Engineer: The site on the biotin/lipoyl-binding carrier protein from Acidimicrobiales bacterium mixes greasy side chains, strand backbone and acidic loops. How does a 92-residue minibinder satisfy all three?

The target sequence is: MRQQAAIQSPQRAGGSSSAHSRGGAAAARLALRRPFAPGPSRRDNVLDVRAELTATVWKVVAEVGTAVAAGDDLLILESMKMEIPVTAPESGTLAEMHVAEGDSVAEGDVLAVVATS

The starting binder is: DEEREALLEFLREIREGLRYYLEEGGDDERIRRAAYEAAEALQDIRELELEDEDPRELVKALEVFARSVARSKKPEERLRSLMEWIDDQLAQ

In silico complex, binder last:
């Protein structure tokens, strides 16, 4: 197809394909001067499950207090008419559900909390 | 619009690549890895090649869906759903 001419493919701009290993985005915020806070913990038994895009909550699937396994659906988001399941990152118990069907969410919002012990 | 046509052509290429994995018979781990790689490529395109908000939003949704496939316990089923959505976009 020919419309490609108008789209200047910044192909070389994609050189580092892993440019956004997302995990690091907020790291700088914790360079607080108070590092003498008690050593980091031990283990993190709680996982926040966050929205990865702006979307609407279409359906809440999992019930608070129930066991979930890694990969189980917790809720379904809708964006661009696409129904996108949000899954548990690890096995555990669904400790909190912060959203309800019909809610709008933005990228980064906490949707649910999984207790992993 | 020229950017939209380029995006539709890109969707056709993605669909062909994903069809290969589905036709080889589902190895869930291969499908998850392919979905992960597709999500990485979609992120690069969204961040480095697209300027208009509408195409960027569409590609973002595809990116997140592909990551959802990569994390899923039933990745083949989810991948087929993604391909159906792509087919719907291409049919309009």
């Amino acid at each position: 197809m020919r419309q490609q001419a108008a789209i200047q493919s910044p192909q070389r701009a994609g050189g580092s394909s892993s440019a956004h290993s997302r995990g690091g985005a907020a790291a700088a915020r914790l360079a607080l001067r108070r590092p003498f806070a008690p050593g980091p913990s031990r283990r993190d038994n709680v996982l926040d499950v966050r929205a990865e895009l702006t979307a609407t909550v279409w359906k809440v699937v999992a019930e608070v207090g129930t066991a979930v396994a890694a990969g189980d659906d917790l809720l379904i988001l809708e964006s661009m008419k696409m129904e996108i399941p949000v899954t548990a990152p690890e096995s555990g118990t669904l400790a909190e559900m912060h959203v309800a069907e019909g809610d709008s969410v933005a990228e980064g919002d906490v949707l649910a909390v999984v207790a992993t012990s | 619009d020229e950017e939209r046509e380029a995006l539709l052509e890109f969707l056709r290429e993605i669909r062909e690549g994903l069809r290969y994995y589905l036709e080889e018979g589902g190895d869930d781990e291969r499908i998850r890895r392919a979905a992960y790689e597709a999500a990485e490529a979609l992120q690069d395109i969204r961040e480095l090649e697209l300027e208009d908000e509408d195409p960027r939003e569409l590609v973002k949704a595809l990116e997140v869906f592909a990551r959802s496939v990569a994390r899923s316990k039933k990745p083949e089923e989810r991948l087929r759903s993604l391909m159906e959505w792509i087919d719907d976009q291409l049919a309009q």

Analyst: Mainly through its third and fourth helices. All structures and binding outcomes here are computed, not measured. Residues are the binder's unless marked as the target's, and each trial modifies the best design so far, the template.

Engineer: Take E57Q+F65Y, in helix 3. E57 grazes target M80, and F65 rests on target M82 and I84. Is that an improvement?

Analyst: Yes, a predicted improvement, and it becomes the template. The pose shifts, Q57 still grazes target M80, and Y65 extends its packing to target E83. Broader coverage of that strand may help, as may removing a negative charge near an acidic surface.

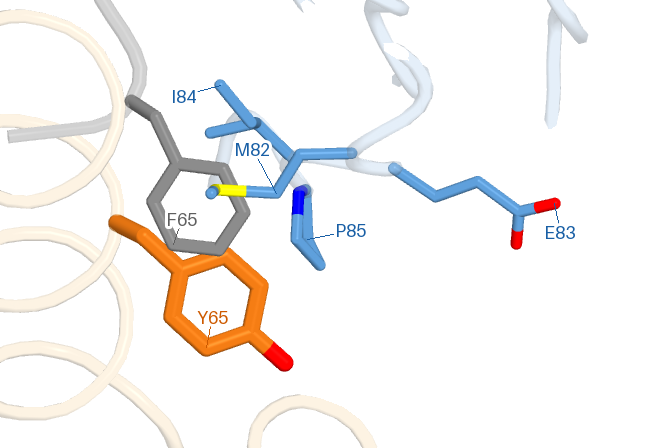
F65Y beside target M82, E83, I84 and P85, with the old side chain gray, the new one orange and the target blue. Here and below, any dashes link polar atoms that lie close in one sampled model; a bond that most other predictions lack is treated as absent in the text.

Engineer: V64 sits against target E52 and L53, while R78, in helix 4, pairs with target D73 and lies on target P85. What would you anticipate from V64K+R78G?

Analyst: A steep predicted decline, with no reliable pose. Lysine probably suits the hydrophobic contact poorly, while glycine removes the salt bridge and may loosen the helix.

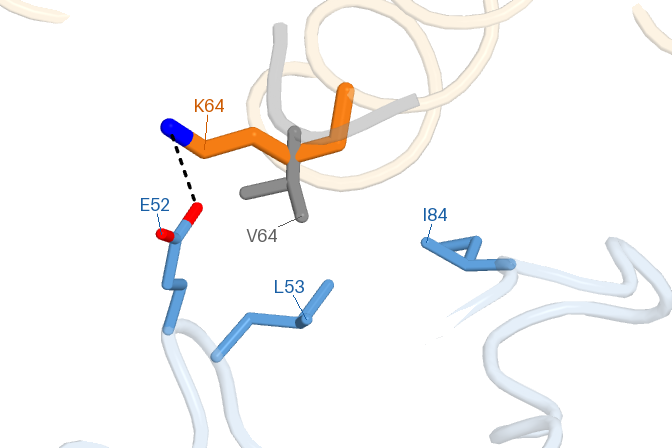
V64K beside target E52, L53 and I84.

Engineer: What's the verdict on R56Y+Q57T+Y65H? R56 has no stable contact, Q57 brushes target M80, and Y65 covers target M82, E83 and I84.

Analyst: Unfavourable, with much weaker predicted binding. Y56 stays unengaged and T57 packs against target M80, but H65 loses target E83. A smaller, more polar ring may cover this strand less well.

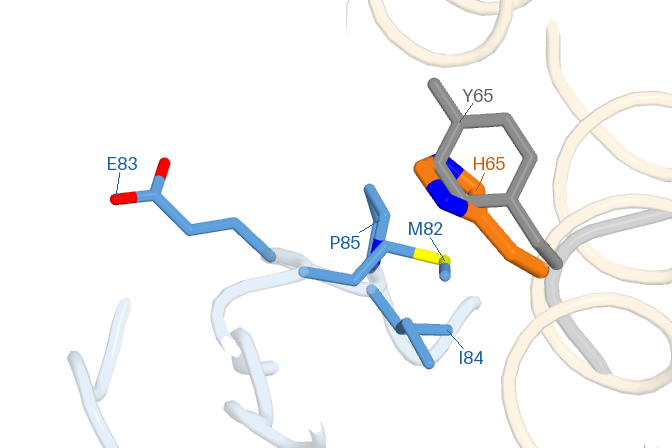
Y65H beside target M82, E83, I84 and P85.

Engineer: Loop residue L50 has no lasting contact, S68 hydrogen-bonds to the backbone of target P85, and K73 meets target G71 and pairs with target D72. How does L50Y+S68W+K73H fare?

Analyst: It fares far worse in the prediction, adopting a different pose. Y50 finds no partner, W68 trades the hydrogen bond for packing on target P85, and H73 only skims target A70. Tryptophan's bulk may displace the helix.

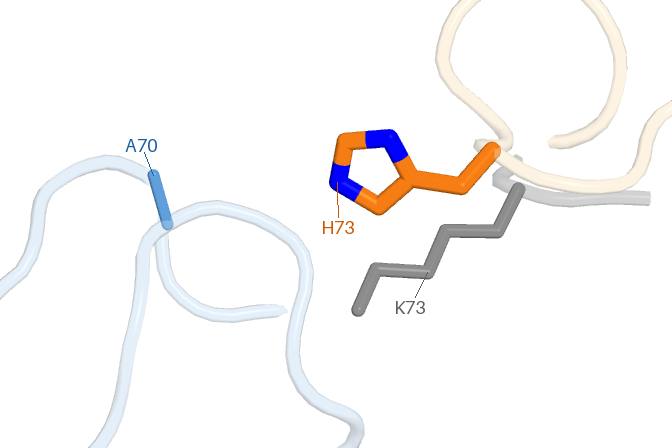
K73H beside target A70.

Engineer: Is K60I+S68D+R71Y bad news? K60 lies on target L53 and pairs with target E107, S68 bonds to the target's backbone, and R71 pairs with target E52.

Analyst: Yes, predicted binding suffers badly, and no dependable pose emerges. Swapping basic residues out and an acid in probably clashes with the site's negative charge.

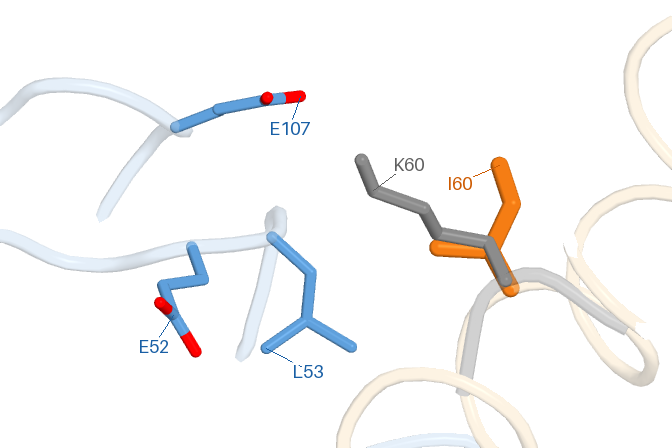
K60I beside target E52, L53 and E107.

Engineer: Does E51D+V64A improve on the template? Loop residue E51 makes no regular contact, and V64 rests against target E52 and L53.

Analyst: No, it's a predicted step backward. D51 remains unengaged, and A64 only grazes target E52, L53 and I84. As the pose shifts, K60 leaves target L53, K73 leaves target G71, and S68 loses its hydrogen bond. Alanine seems too small to seat the helix.

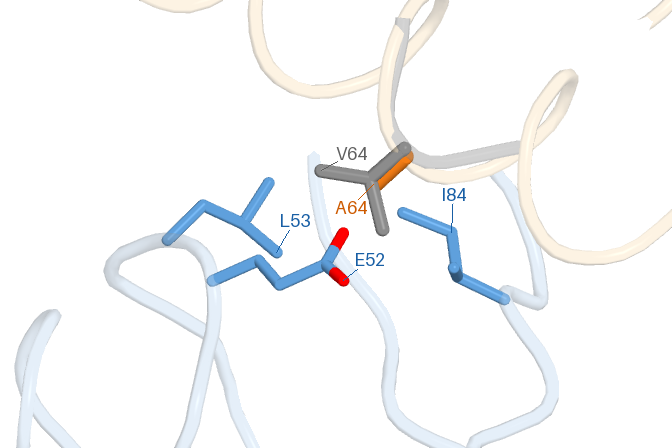
V64A beside target E52, L53 and I84.

Engineer: L58 touches target M80, and K73 engages target G71 and D72. What do you expect from L58V+K73L?

Analyst: Essentially no predicted change, so the template stays. V58 still meets target M80, and L73 keeps target G71 without the salt bridge. That charge pair appears dispensable, perhaps because water already competes for it.

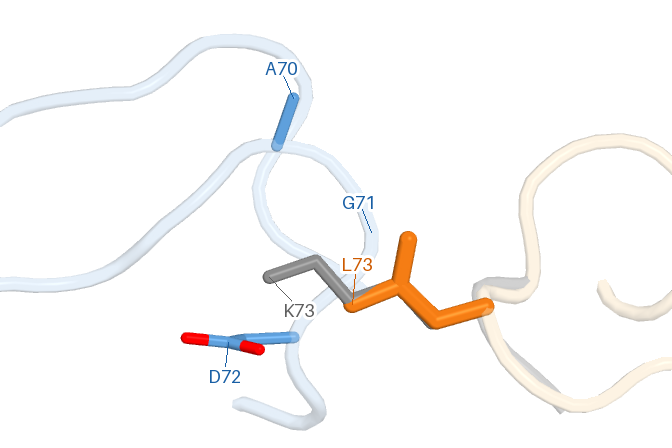
K73L beside target A70, G71 and D72.

Engineer: And the verdict on R56D+K60Q? R56 is unengaged, while K60 has target L53 and the salt bridge to target E107.

Analyst: Strongly unfavourable for predicted binding. D56 has no partner, Q60 keeps target L53 and hydrogen-bonds to target E107, and R67 gains a salt bridge to target E52. The contacts hardly explain such a drop, though the binder's more negative charge might.

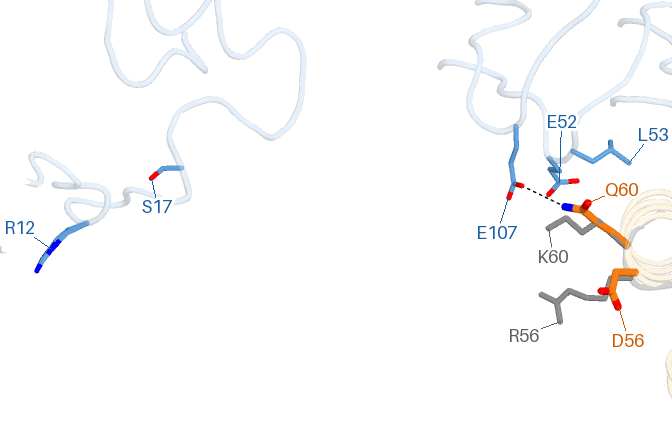
R56D+K60Q with target R12, S17, E52, L53 and E107.

Engineer: Neither E51 nor S72, both in loops, holds on to the target. How does E51L+S72Q compare?

Analyst: It is predicted to fare much worse. L51 stays unengaged, while Q72 brushes target G71, D73, P85 and T87 in a shifted pose. Crowding is possible, but these faint contacts give no clear cause.

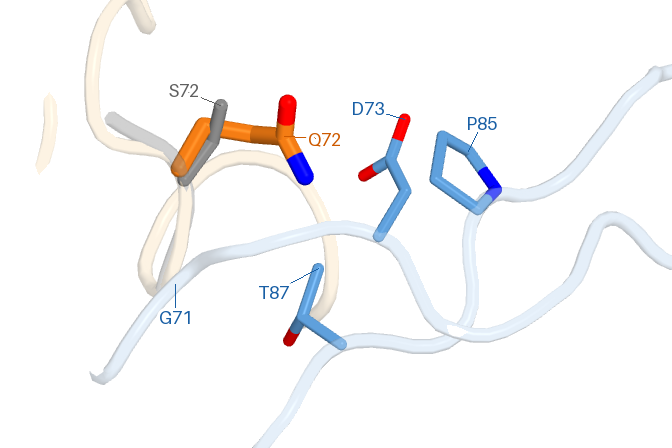
S72Q beside target G71, D73, P85 and T87.

Engineer: Is S68W+S72H+R78M bad news? S68 bonds to the backbone of target P85, S72 is free, and R78 holds target D73 and P85.

Analyst: Yes, modelled binding suffers. W68 spreads along target I84 to T87, H72 hydrogen-bonds to target D73, and M78 keeps only target P85. Y65 also loses target E83. The added packing apparently cannot repay the lost backbone bond and salt bridge.

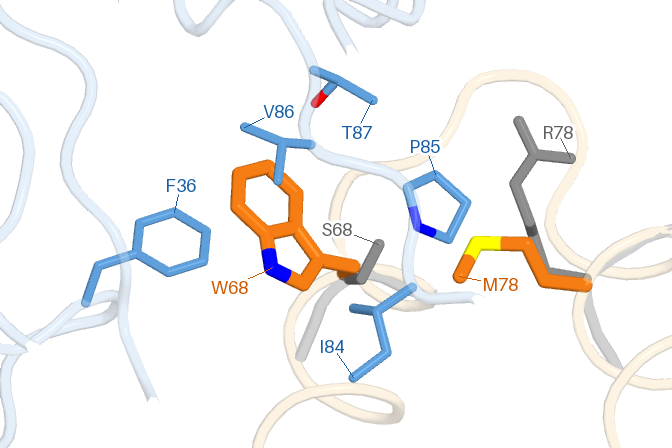
S68W+R78M with target F36, I84, P85, V86 and T87.

Engineer: L62 rests on target M82, V64 on target E52 and L53, and R71 pairs with target E52. Is L62N+V64L+R71N an improvement?

Analyst: No, it's a large predicted step backward, in a different pose. L64 keeps its partners, but N62 leaves target M82 and N71 merely skims target G71 and T87. Asparagine probably lacks the greasiness for one job and the charge for the other.

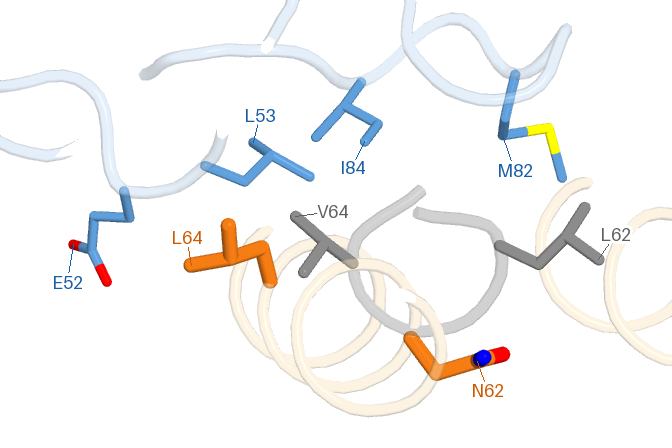
L62N+V64L with target E52, L53, M82 and I84.

Engineer: What would you anticipate from Y36V+Y65F+R78Y? Y36, in helix 2, has no stable contact, Y65 covers target M82 to I84, and R78 holds target D73 and P85.

Analyst: A sharp predicted decline. V36 stays unengaged, F65 covers target M82 to P85, and Y78 keeps target P85 but offers target D73 a hydrogen bond instead of a salt bridge. The missing charge may matter, or Y36 may support the fold. Evidently, reaching target E83 doesn't require tyrosine at 65.

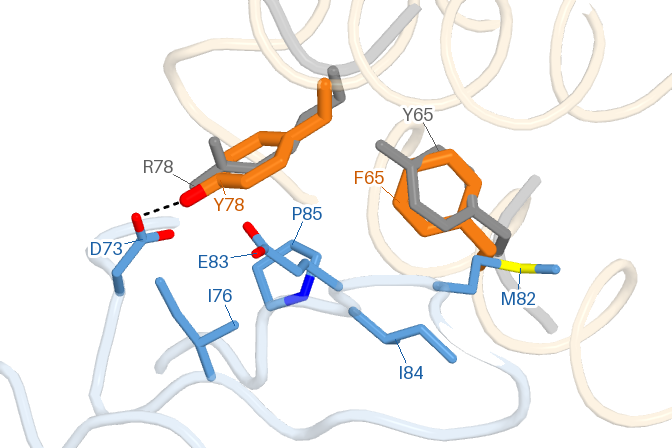
Y65F+R78Y with target D73, I76 and M82 to P85.

Engineer: What's the verdict on S68W+S72D+R78Y, given S68's backbone bond, S72's lack of a partner and R78's pairing with target D73?

Analyst: Very unfavourable in the prediction, with no trustworthy pose. An added acid near target D73, with no arginine to offset it, plausibly causes repulsion, and tryptophan adds bulk.

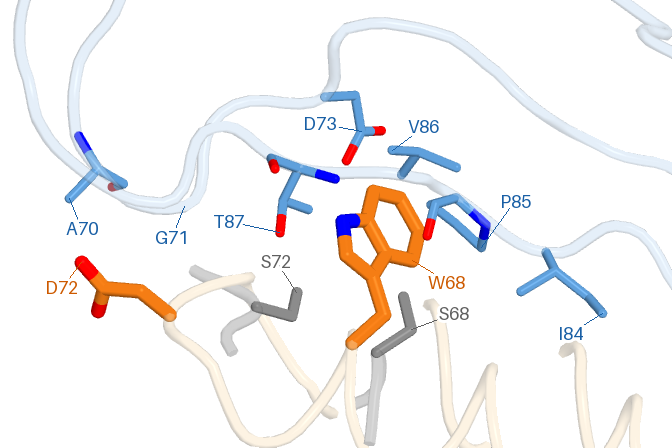
S68W+S72D with target A70, G71, D73 and I84 to T87.

Engineer: E47, in helix 2, is unengaged. K73 holds target G71 and D72, and R78 holds target D73 and P85. How does E47Q+K73T+R78N fare?

Analyst: Far worse, as modelled. Q47 stays free, T73 hydrogen-bonds to target G71 and D72, and K74 pairs with target D73, but N78 scarcely reaches its partners. The new polar contacts seem no substitute for arginine's reach and charge.

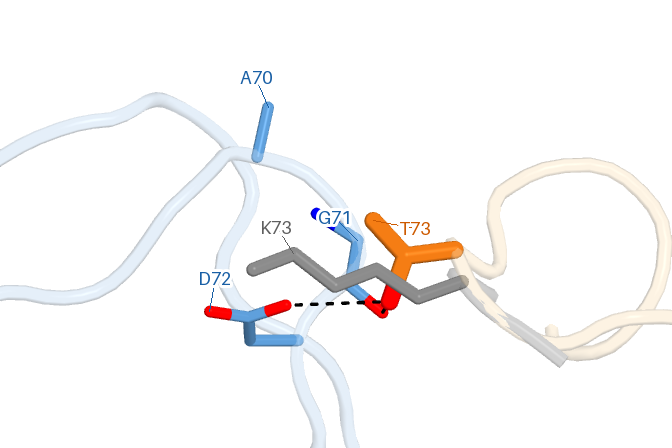
K73T beside target A70, G71 and D72.

Engineer: Is L58E+K60A+K73R bad news? L58 touches target M80, K60 target L53 and E107, and K73 target G71 and D72.

Analyst: Yes, predicted binding falls heavily. E58 and R73 keep their partners, but A60 barely reaches target L53, and both S68 and W85 lose hydrogen bonds to the target's backbone. Lost packing at 60 and an acid against methionine are likely contributors.

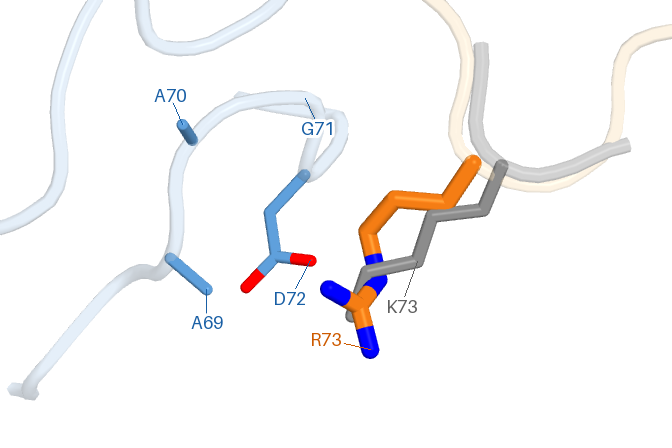
K73R beside target A69, A70, G71 and D72.

Engineer: K60 engages target L53 and E107. W85, in helix 4, lies on target M82 and bonds to the backbone of target M80. Does K60Y+W85A improve things?

Analyst: No, it's predicted to be on par, and the template stays. Y60 keeps target L53 and hydrogen-bonds to the backbone of target E52, while A85 retains only target M82. Neither the salt bridge nor tryptophan's hydrogen bond seems essential, although a gain could be masking a loss.

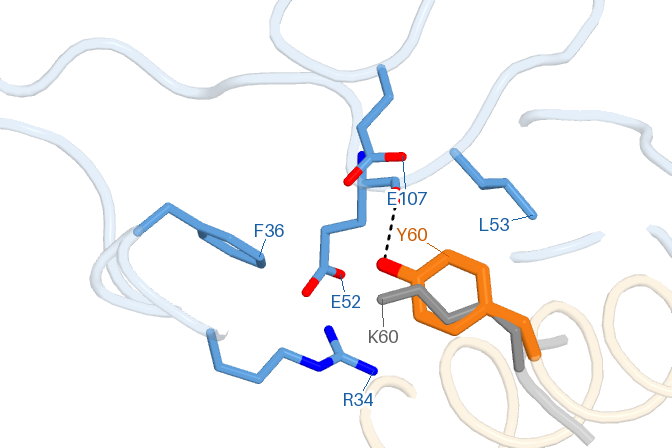
K60Y with target R34, F36, E52, L53 and E107.

Engineer: E47 and E53 lack steady contacts, and R71 pairs with target E52. What do you expect from E47Q+E53I+R71P?

Analyst: A large predicted decline, with a different pose. Q47 stays free, I53 grazes target M80, and P71 rests on target G71. Proline removes the salt bridge and may distort the end of helix 3.

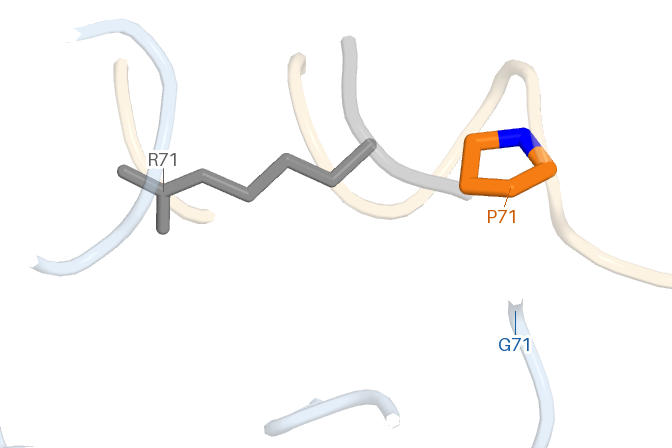
R71P beside target G71.

Engineer: What's the verdict on I14L+Y21F+D54Y? I14 and Y21 are in helix 1, D54 is in helix 3, and none has a stable target contact.

Analyst: Favourable: predicted binding improves, making this the template. L14 and F21 remain off the interface, while Y54 and A61 now pack against target M80. An aromatic ring suits methionine, and an acid is removed, but the helix 1 edits could also contribute.

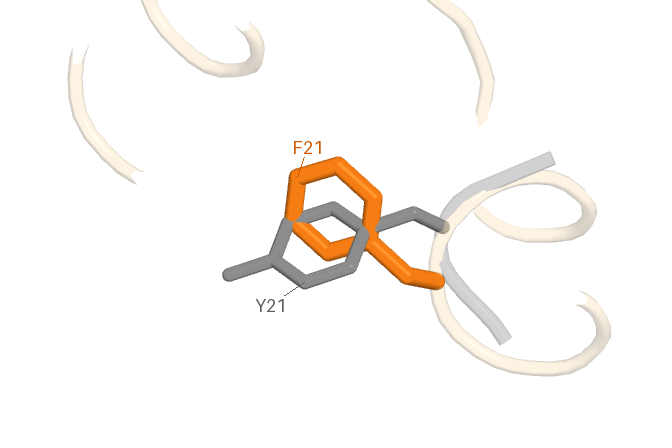
Y21F, with no target residue close enough to be drawn.

Engineer: Which design comes out best overall?

Analyst: That one, carrying I14L+Y21F+D54Y+E57Q+F65Y. It has a confidently modelled interface and is predicted to bind far better than the start.

Its sequence is: DEEREALLEFLRELREGLRYFLEEGGDDERIRRAAYEAAEALQDIRELELEDEYPRQLVKALEVYARSVARSKKPEERLRSLMEWIDDQLAQ

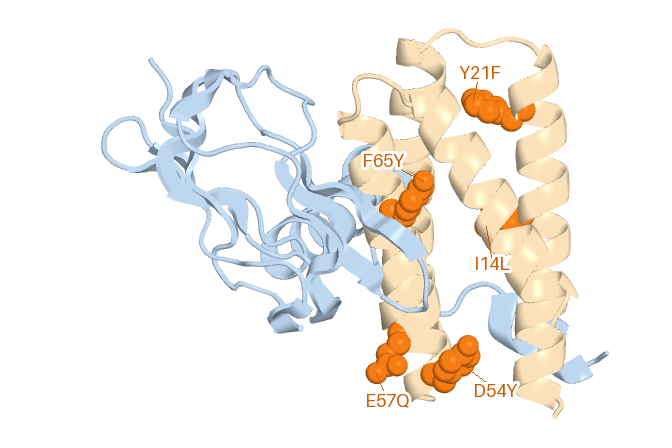
The final complex, with the target pale blue, the binder pale orange and the side chains that differ from the start as orange spheres.

Engineer: So what does this target want?

Analyst: The predictions favor hydrophobic cover for target M80, M82 and I84: tyrosines at 54 and 65, leucine or valine at 58, and A61 and L62 between them. Beside target L53, they favor valine at 64 and lysine or possibly tyrosine at 60. They also favor a small serine at 68 for the target's backbone, and arginines at 71 and 78 for target E52 and D73. Positions 73 and 85 look more forgiving.

They disfavor added acids near the interface, bulk at 68 or 72, and losing either arginine. Since edits always come in groups, each single-position preference remains an inference.